The target was an N-acetyltransferase of the GCN5 family from Enterobacteriaceae. Its site was a largely hydrophobic surface formed by several strands, their adjoining loops and a neighbouring helix.

Target sequence: MVSKPVVSKSIDVLSLRPARTSDMPLIEQIYQSARPDLQWIDGEQALIETVRQQQWYMMQQSSGEQHPNAMHFMVERAGSNVGTVMVDFGLNEARVIFIAMLPQARGQGYGRLILQQLQVAARKVGCPLSATVWRMNHDAQRLYLALGFRCEEQGAVADKWVWYPSDS

The starting design was a 63-residue minibinder that laid four strands and a C-terminal tail across this surface.

Starting sequence: METLEEFAKKKKLRIVYGYRIEDDDEEIYVFVLYSDDGLYIVFLRRRNGDDDWRVFIIRFDLN

The predicted pose of the binder on its target:
Amino acid sequence: MVSKPVVSKSIDVLSLRPARTSDMPLIEQIYQSARPDLQWIDGEQALIETVRQQQWYMMQQSSGEQHPNAMHFMVERAGSNVGTVMVDFGLNEARVIFIAMLPQARGQGYGRLILQQLQVAARKVGCPLSATVWRMNHDAQRLYLALGFRCEEQGAVADKWVWYPSDS
Amino acid sequence: METLEEFAKKKKLRIVYGYRIEDDDEEIYVFVLYSDDGLYIVFLRRRNGDDDWRVFIIRFDLN
Repeated sequence: MVSKPVVSKSIDVLSLRPARTSDMPLIEQIYQSARPDLQWIDGEQALIETVRQQQWYMMQQSSGEQHPNAMHFMVERAGSNVGTVMVDFGLNEARVIFIAMLPQARGQGYGRLILQQLQVAARKVGCPLSATVWRMNHDAQRLYLALGFRCEEQGAVADKWVWYPSDS
Repeated sequence: METLEEFAKKKKLRIVYGYRIEDDDEEIYVFVLYSDDGLYIVFLRRRNGDDDWRVFIIRFDLN
């Protein structure tokens, strides 16, 4: 066993770093892999890819218009990218625009840890934390419910879930 | 009181995001500071007419 006298948070544990332009292909890959509705599409590969590209393009257009100050972070573990999170801090609301792990990094609690730290931040500022959750993503819904979020607005394919800092 | 630039220099952090939001009652500056040792989110809030800023500094710790 290798003995380490000092443990660096950025090297040995989960960390966030600002996304760079060079990360955009990986961010797109993560976004596409997190689309549960696309795994139900039965059709030719070219049609599936066209739908994927159109939905990615629409997400970029919508986020740029609705959240011009949104910030992109890469999620790293041991120096390797494992996911991404896109966050927007408004005057009276913090918003998770998108959060997802690479398929091989799912199921390890990384999303929960990131959301819990965002809840700490929102509590300190005194504002709610919201997230957009795909209606077909039942695993994410269970996670958000367990963290104390509630669905407050229903959309066509995604719902708005909100967590309010407790009066604890 | 310490400026954002002085805080960043002391902690050896880079400012990687920064923006301003306002409504009729107050304004907020939001800054994200980053180095290999950590990520910080800094909020500077002031009600219109006030001389003093309220400062919230949040170290983002995933451990």

All structures and effects here were computed rather than measured, with each outcome drawn from a comparison of predicted interfaces. Residues belong to the binder unless marked as the target's.

## Mutant 1

Y17→E/R45→F/L62→A was predicted to destabilize the complex severely. Originally, Y17 on strand 1 covered target M71 and F73, R45 on strand 3 hydrogen-bonded to the backbone of target L91, and the tail's L62 nestled between target L14–L16, I114 and Q117. The mutant could not be placed reliably. Losing the leucine's hydrophobic bulk was one plausible cause among three simultaneous changes.

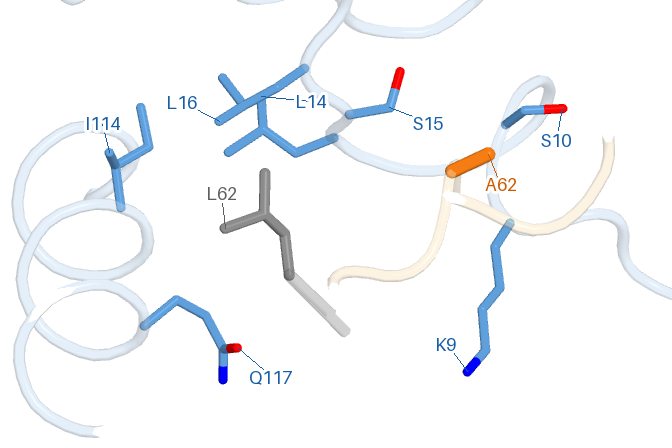
L62→A overlaid on the earlier pose near target L14, L16, I114 and Q117, with the old side chain gray, the new one orange and target residues blue. In every panel, a dashed line is a polar contact in that particular model; the discussion ignores those that don't recur across predictions.

## Mutant 2

With Y19→H/D23→N/I28→L, predicted affinity increased, making this the current lead. On strand 1, H19 kept the tyrosine's contact with target N69 and its hydrogen bond to the backbone of target F89. It gave up target M71, which V30 on strand 2 now touched. N23 and L28 lay against target L91, like their predecessors. The gain could not be assigned to any one mutation.

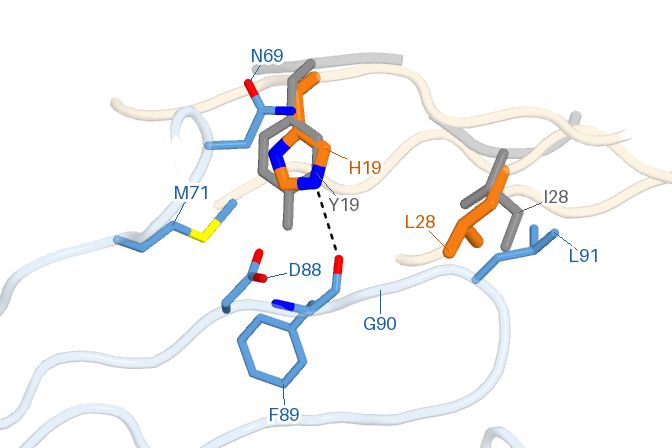
Y19→H and I28→L with target N69, M71, F89 and L91.

## Mutant 3

Y34→M/N63→W was expected to hurt. On strand 2, Y34 had spanned target R17 and P18, whereas methionine reached only the proline, suggesting that a ring suited this patch better. The terminal tryptophan merely grazed target L113, much as asparagine had grazed target D12–L14. Elsewhere, Y17 and H19 lost their hydrogen bonds to the target backbone.

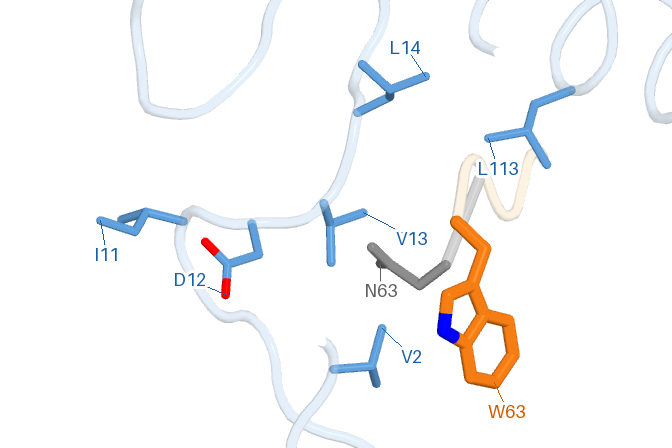
N63→W with target D12, V13, L14 and L113.

## Mutant 4

E27→A/R45→K/F60→Y sharply decreased predicted affinity. In the current lead, E27 only brushed target L91, R45 hydrogen-bonded to target L91 and N92, and the tail's F60 sat against target L16, Q117 and L118. No dependable binding mode emerged. A hydroxyl may have been unwelcome among those leucines, or lysine may have failed to reproduce arginine's hydrogen bonds.

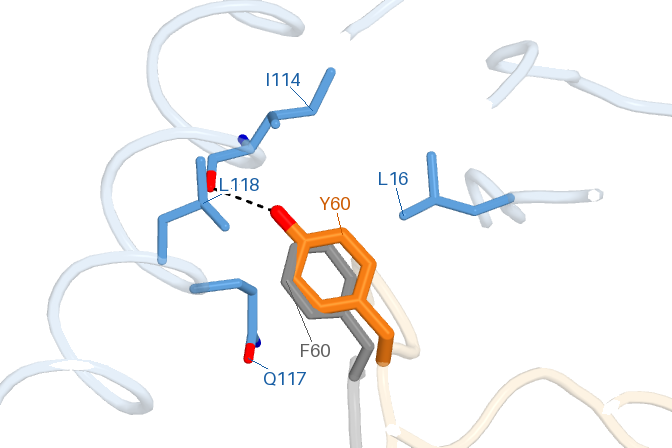
F60→Y with target L16, I114, Q117 and L118.

## Mutant 5

V30→A/F60→L/L62→Y was expected to reduce affinity greatly. V30 had rested on target M71 and F89, while F60 and L62 filled the space between target L16 and the helix. The mutant's position was uncertain, but shrinking two hydrophobic side chains and enlarging another probably spoiled the fit.

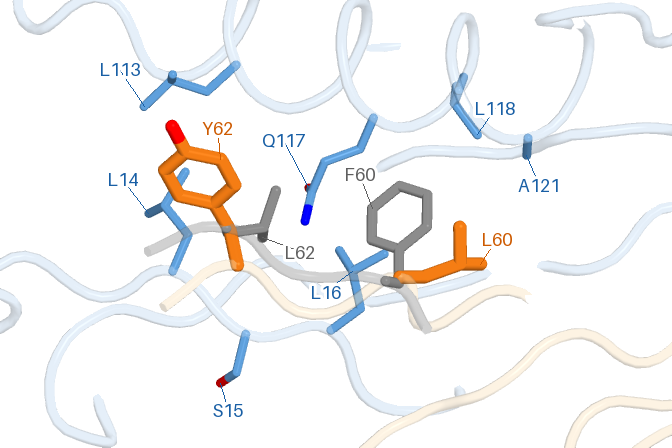
L62→Y and F60→L with target L14, L16, L113, Q117 and L118.

## Mutant 6

Y17→A/F56→H left predicted affinity about the same and was not kept. Alanine lost the tyrosine's packing against target M71 and F73 and its hydrogen bond to the backbone of target H72. On strand 4, H56 still touched target V125 but traded packing against target K124 for a hydrogen bond to its backbone, and L39 picked up target P18. Either Y17 contributed little or these gains offset its loss.

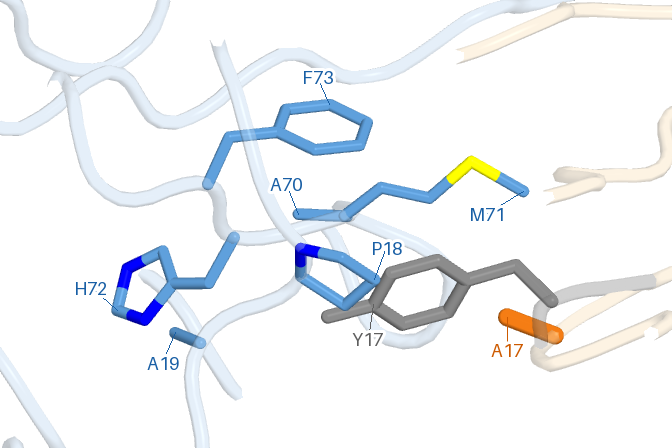
Y17→A with target P18, M71, H72 and F73.

## Mutant 7

Y34→W/D37→S was predicted to stabilize the complex and became the current lead. Tryptophan still covered target R17 and P18 and added a hydrogen bond to the backbone of target L16, although H19 lost its bond to target F89. Loop position 37 made no lasting contact before or after. The indole, with its broad face and NH donor, was thus the likelier contributor, though it was not tested alone.

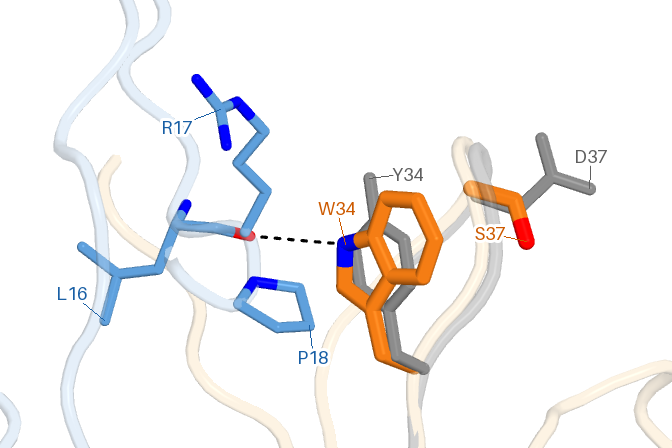
Y34→W and D37→S with target L16, R17 and P18.

## Mutant 8

For N23→E/E26→Y/L62→Y, predicted affinity decreased steeply. N23 had leaned on target L91, E26 had skimmed it, and L62 had sat between target L14–L16 and the helix. No reliable pose remained. This second loss involving tyrosine at position 62 hinted that the pocket disfavored a large, polar-tipped ring, although other mutations accompanied it both times.

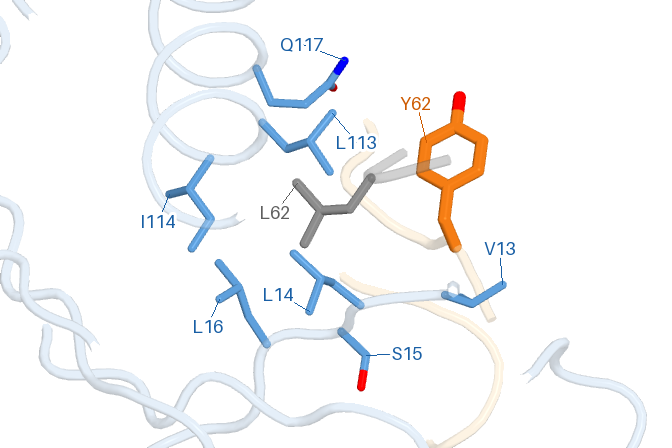
L62→Y overlaid on the earlier pose beside target L14, L16, L113, I114 and Q117.

## Mutant 9

D61→V was expected to enhance affinity and was carried forward. This tail position hydrogen-bonded to target Q117 through its backbone with either side chain. Farther away, H19 regained its bond to target F89, and R45 settled against target L91. The benefit therefore seemed indirect: removing a charge or adding a β-branched residue may have steadied the tail between F60 and L62.

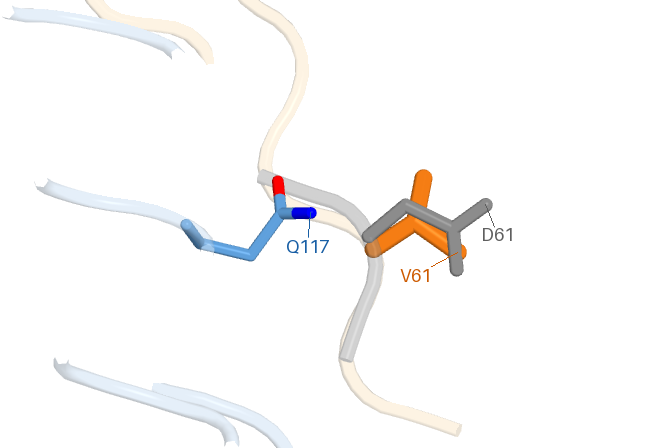
D61→V with target Q117.

## Mutant 10

E26→Q was expected neither to help nor to hurt, so the current lead stood. Where glutamate on strand 2 had only brushed target L91, glutamine packed against it and hydrogen-bonded to target N92. R45 lost those same interactions, so one side chain apparently just replaced another.

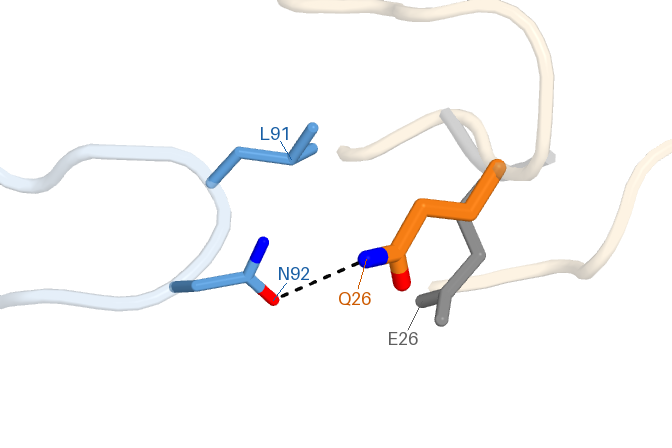
E26→Q with target L91 and N92.

## Mutant 11

Y17→K/V30→W/F60→Y was predicted to destabilize the complex strongly. Y17 and V30 had covered the patch of target M71, F73 and F89, and F60 had met target L16, Q117 and L118. The new contacts could not be trusted. Tryptophan may have been too bulky for valine's place, and tyrosine at position 60 was again a suspect.

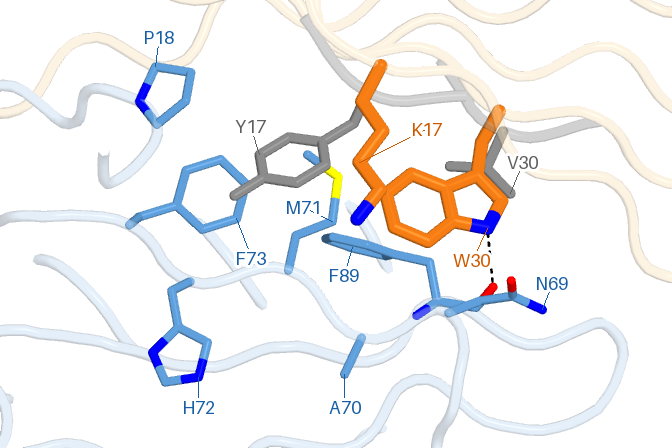
Y17→K and V30→W with target M71, H72, F73 and F89.

## Mutant 12

E22→M/I57→E/I58→V was expected to hurt badly. E22 had scarcely reached target L91. On strand 4, the backbone of I57 had hydrogen-bonded to target K124, and I58 had lain against target A121 and K124. The mutant found no convincing pose, and the old contacts did not explain why. Glutamate, a poorer strand former than isoleucine, may have unsettled strand 4.

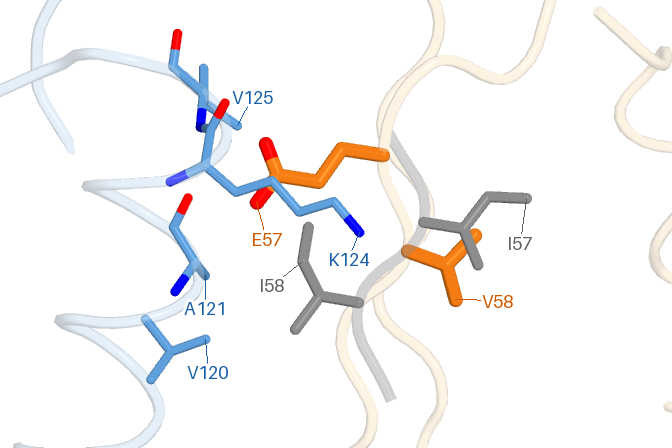
I58→V and I57→E overlaid on the earlier pose beside target A121, K124 and V125.

## Mutant 13

F56→Y/L62→R/N63→F brought a large decrease in predicted affinity. Y56 kept the contacts with target K124 and V125, but the tail shifted register. R62 moved out to target D12, while F63 took over the leucine's pocket and its backbone pairing with target L14. V61 lost its bond to target Q117. Presumably the hydrophobic pocket rejected the charge, and refilling it from the next position did not compensate.

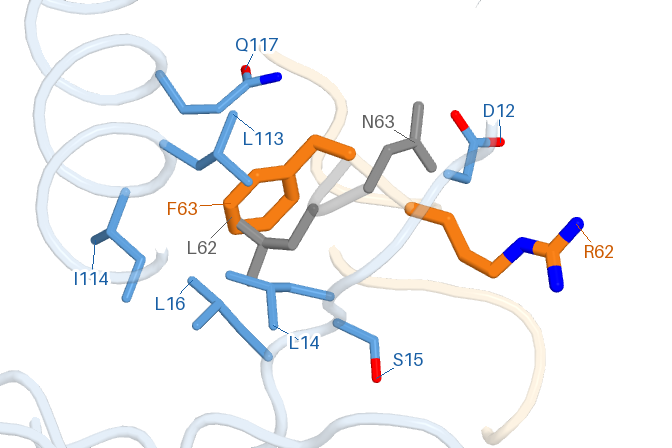
L62→R and N63→F with target D12, L14, L16, I114 and Q117, the old binder overlaid on the new pose.

## Mutant 14

Y17→S/V32→A/I58→V increased predicted affinity and became the current lead. Serine only grazed target M71, giving up the tyrosine's contacts with target H72 and F73. On strand 2, A32 still touched target M71 and F73, while V58 retained target A121 and K124. Smaller side chains may have let the sheet seat more comfortably, but no new contact explained the gain. In hindsight, I58→V alone was unlikely to explain mutant 12.

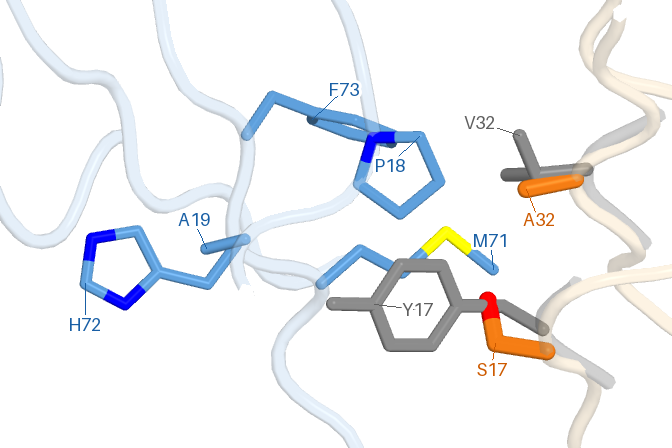
Y17→S and V32→A with target P18, M71, H72 and F73.

## Mutant 15

K10→E/G18→S/I21→K was expected to reduce affinity. Position 10, in the binder's helix, stayed clear of the target, and position 18 still only skimmed target M71, which S17 now packed against. On strand 1, K21 kept isoleucine's contact with target G90, reached target L91 and formed a salt bridge with target D88. Exposed salt bridges often return little after desolvation, and the other mutations may have carried costs within the binder.

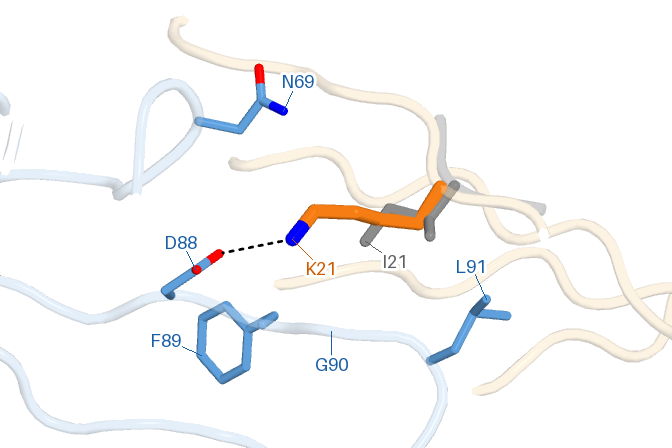
I21→K with target D88, G90 and L91.

## Mutant 16

F56→Y made no appreciable difference to predicted affinity and was not retained. Both rings lay against target K124 and V125, so the hydroxyl seemed to be tolerated. This pointed to the tail mutations as the cause of the loss in mutant 13.

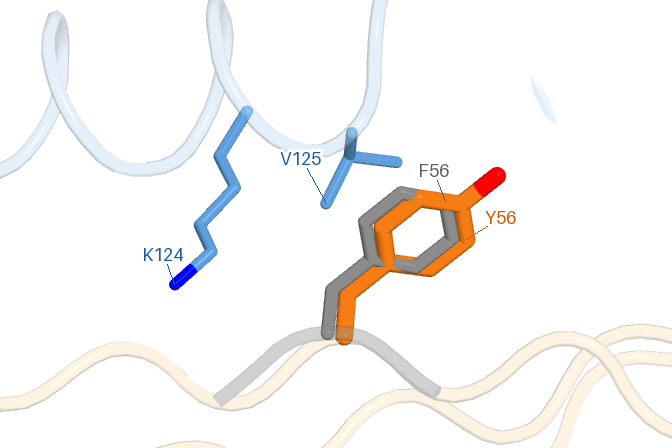
F56→Y with target K124 and V125.

## Mutant 17

I21→K/E26→Q/V55→E was predicted to destabilize the complex. K21 again bridged to target D88, and Q26 again took over R45's packing against target L91 and its bond to target N92. Position 55 on strand 4 had no consistent target contact in either form. Since E26→Q alone had been neutral, suspicion fell on the lysine or the new glutamate.

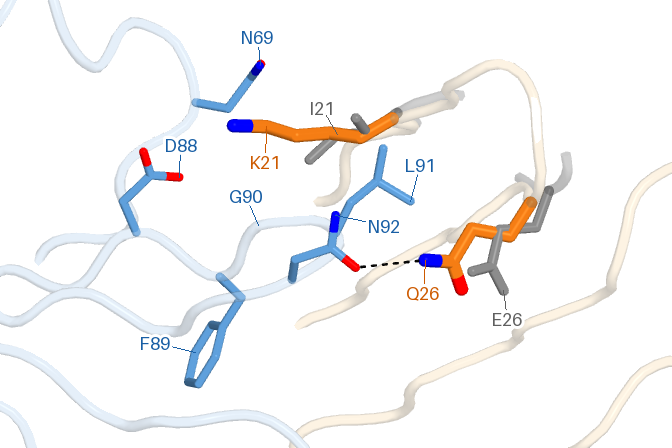
I21→K and E26→Q with target D88, G90, L91 and N92.

## The resulting design

The best design was mutant 14, whose predicted affinity was far above that of the start and whose interface was modelled confidently. It carried Y17→S/Y19→H/D23→N/I28→L/V32→A/Y34→W/D37→S/I58→V/D61→V.

Final sequence: METLEEFAKKKKLRIVSGHRIENDDEELYVFALWSDSGLYIVFLRRRNGDDDWRVFIVRFVLN

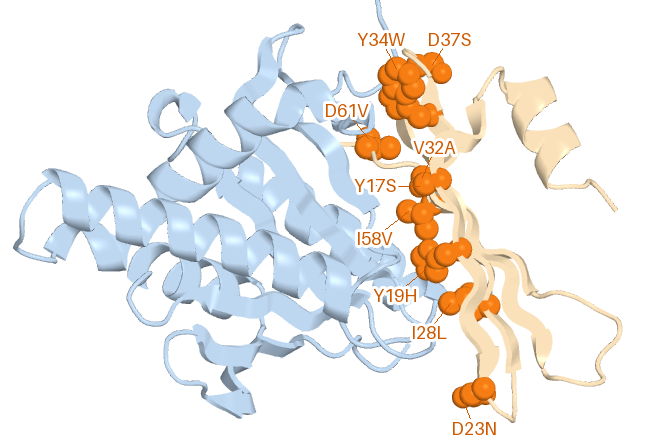
The whole final complex, with the target pale blue, the binder pale orange and side chains that differ from the start as orange spheres.

The predictions favored a hydrophobic sheet with a closely fitted tail. F60 and L62 lay between target L16 and the helix, with valine preferred over aspartate between them. Small hydrophobic residues at 30 and 32, alongside L39, I41 and F43, covered target M71, F73 and F89. An aromatic at 56 and a branched aliphatic at 58 met the target helix, and tryptophan at 34 appeared to suit target L16–P18. H19 and R45 supplied hydrogen bonds around target F89–N92, while position 17 needed no large ring.

The predictions argued most strongly against replacing F60 or L62: every mutant that did so fared far worse, though each also carried other mutations. Bulk at 30, lysine at 21, replacement of R45 and glutamate on strand 4 likewise appeared only in unfavorable combinations. Extra polar contacts at the rim offered no predicted gain when they merely displaced ones the binder already made.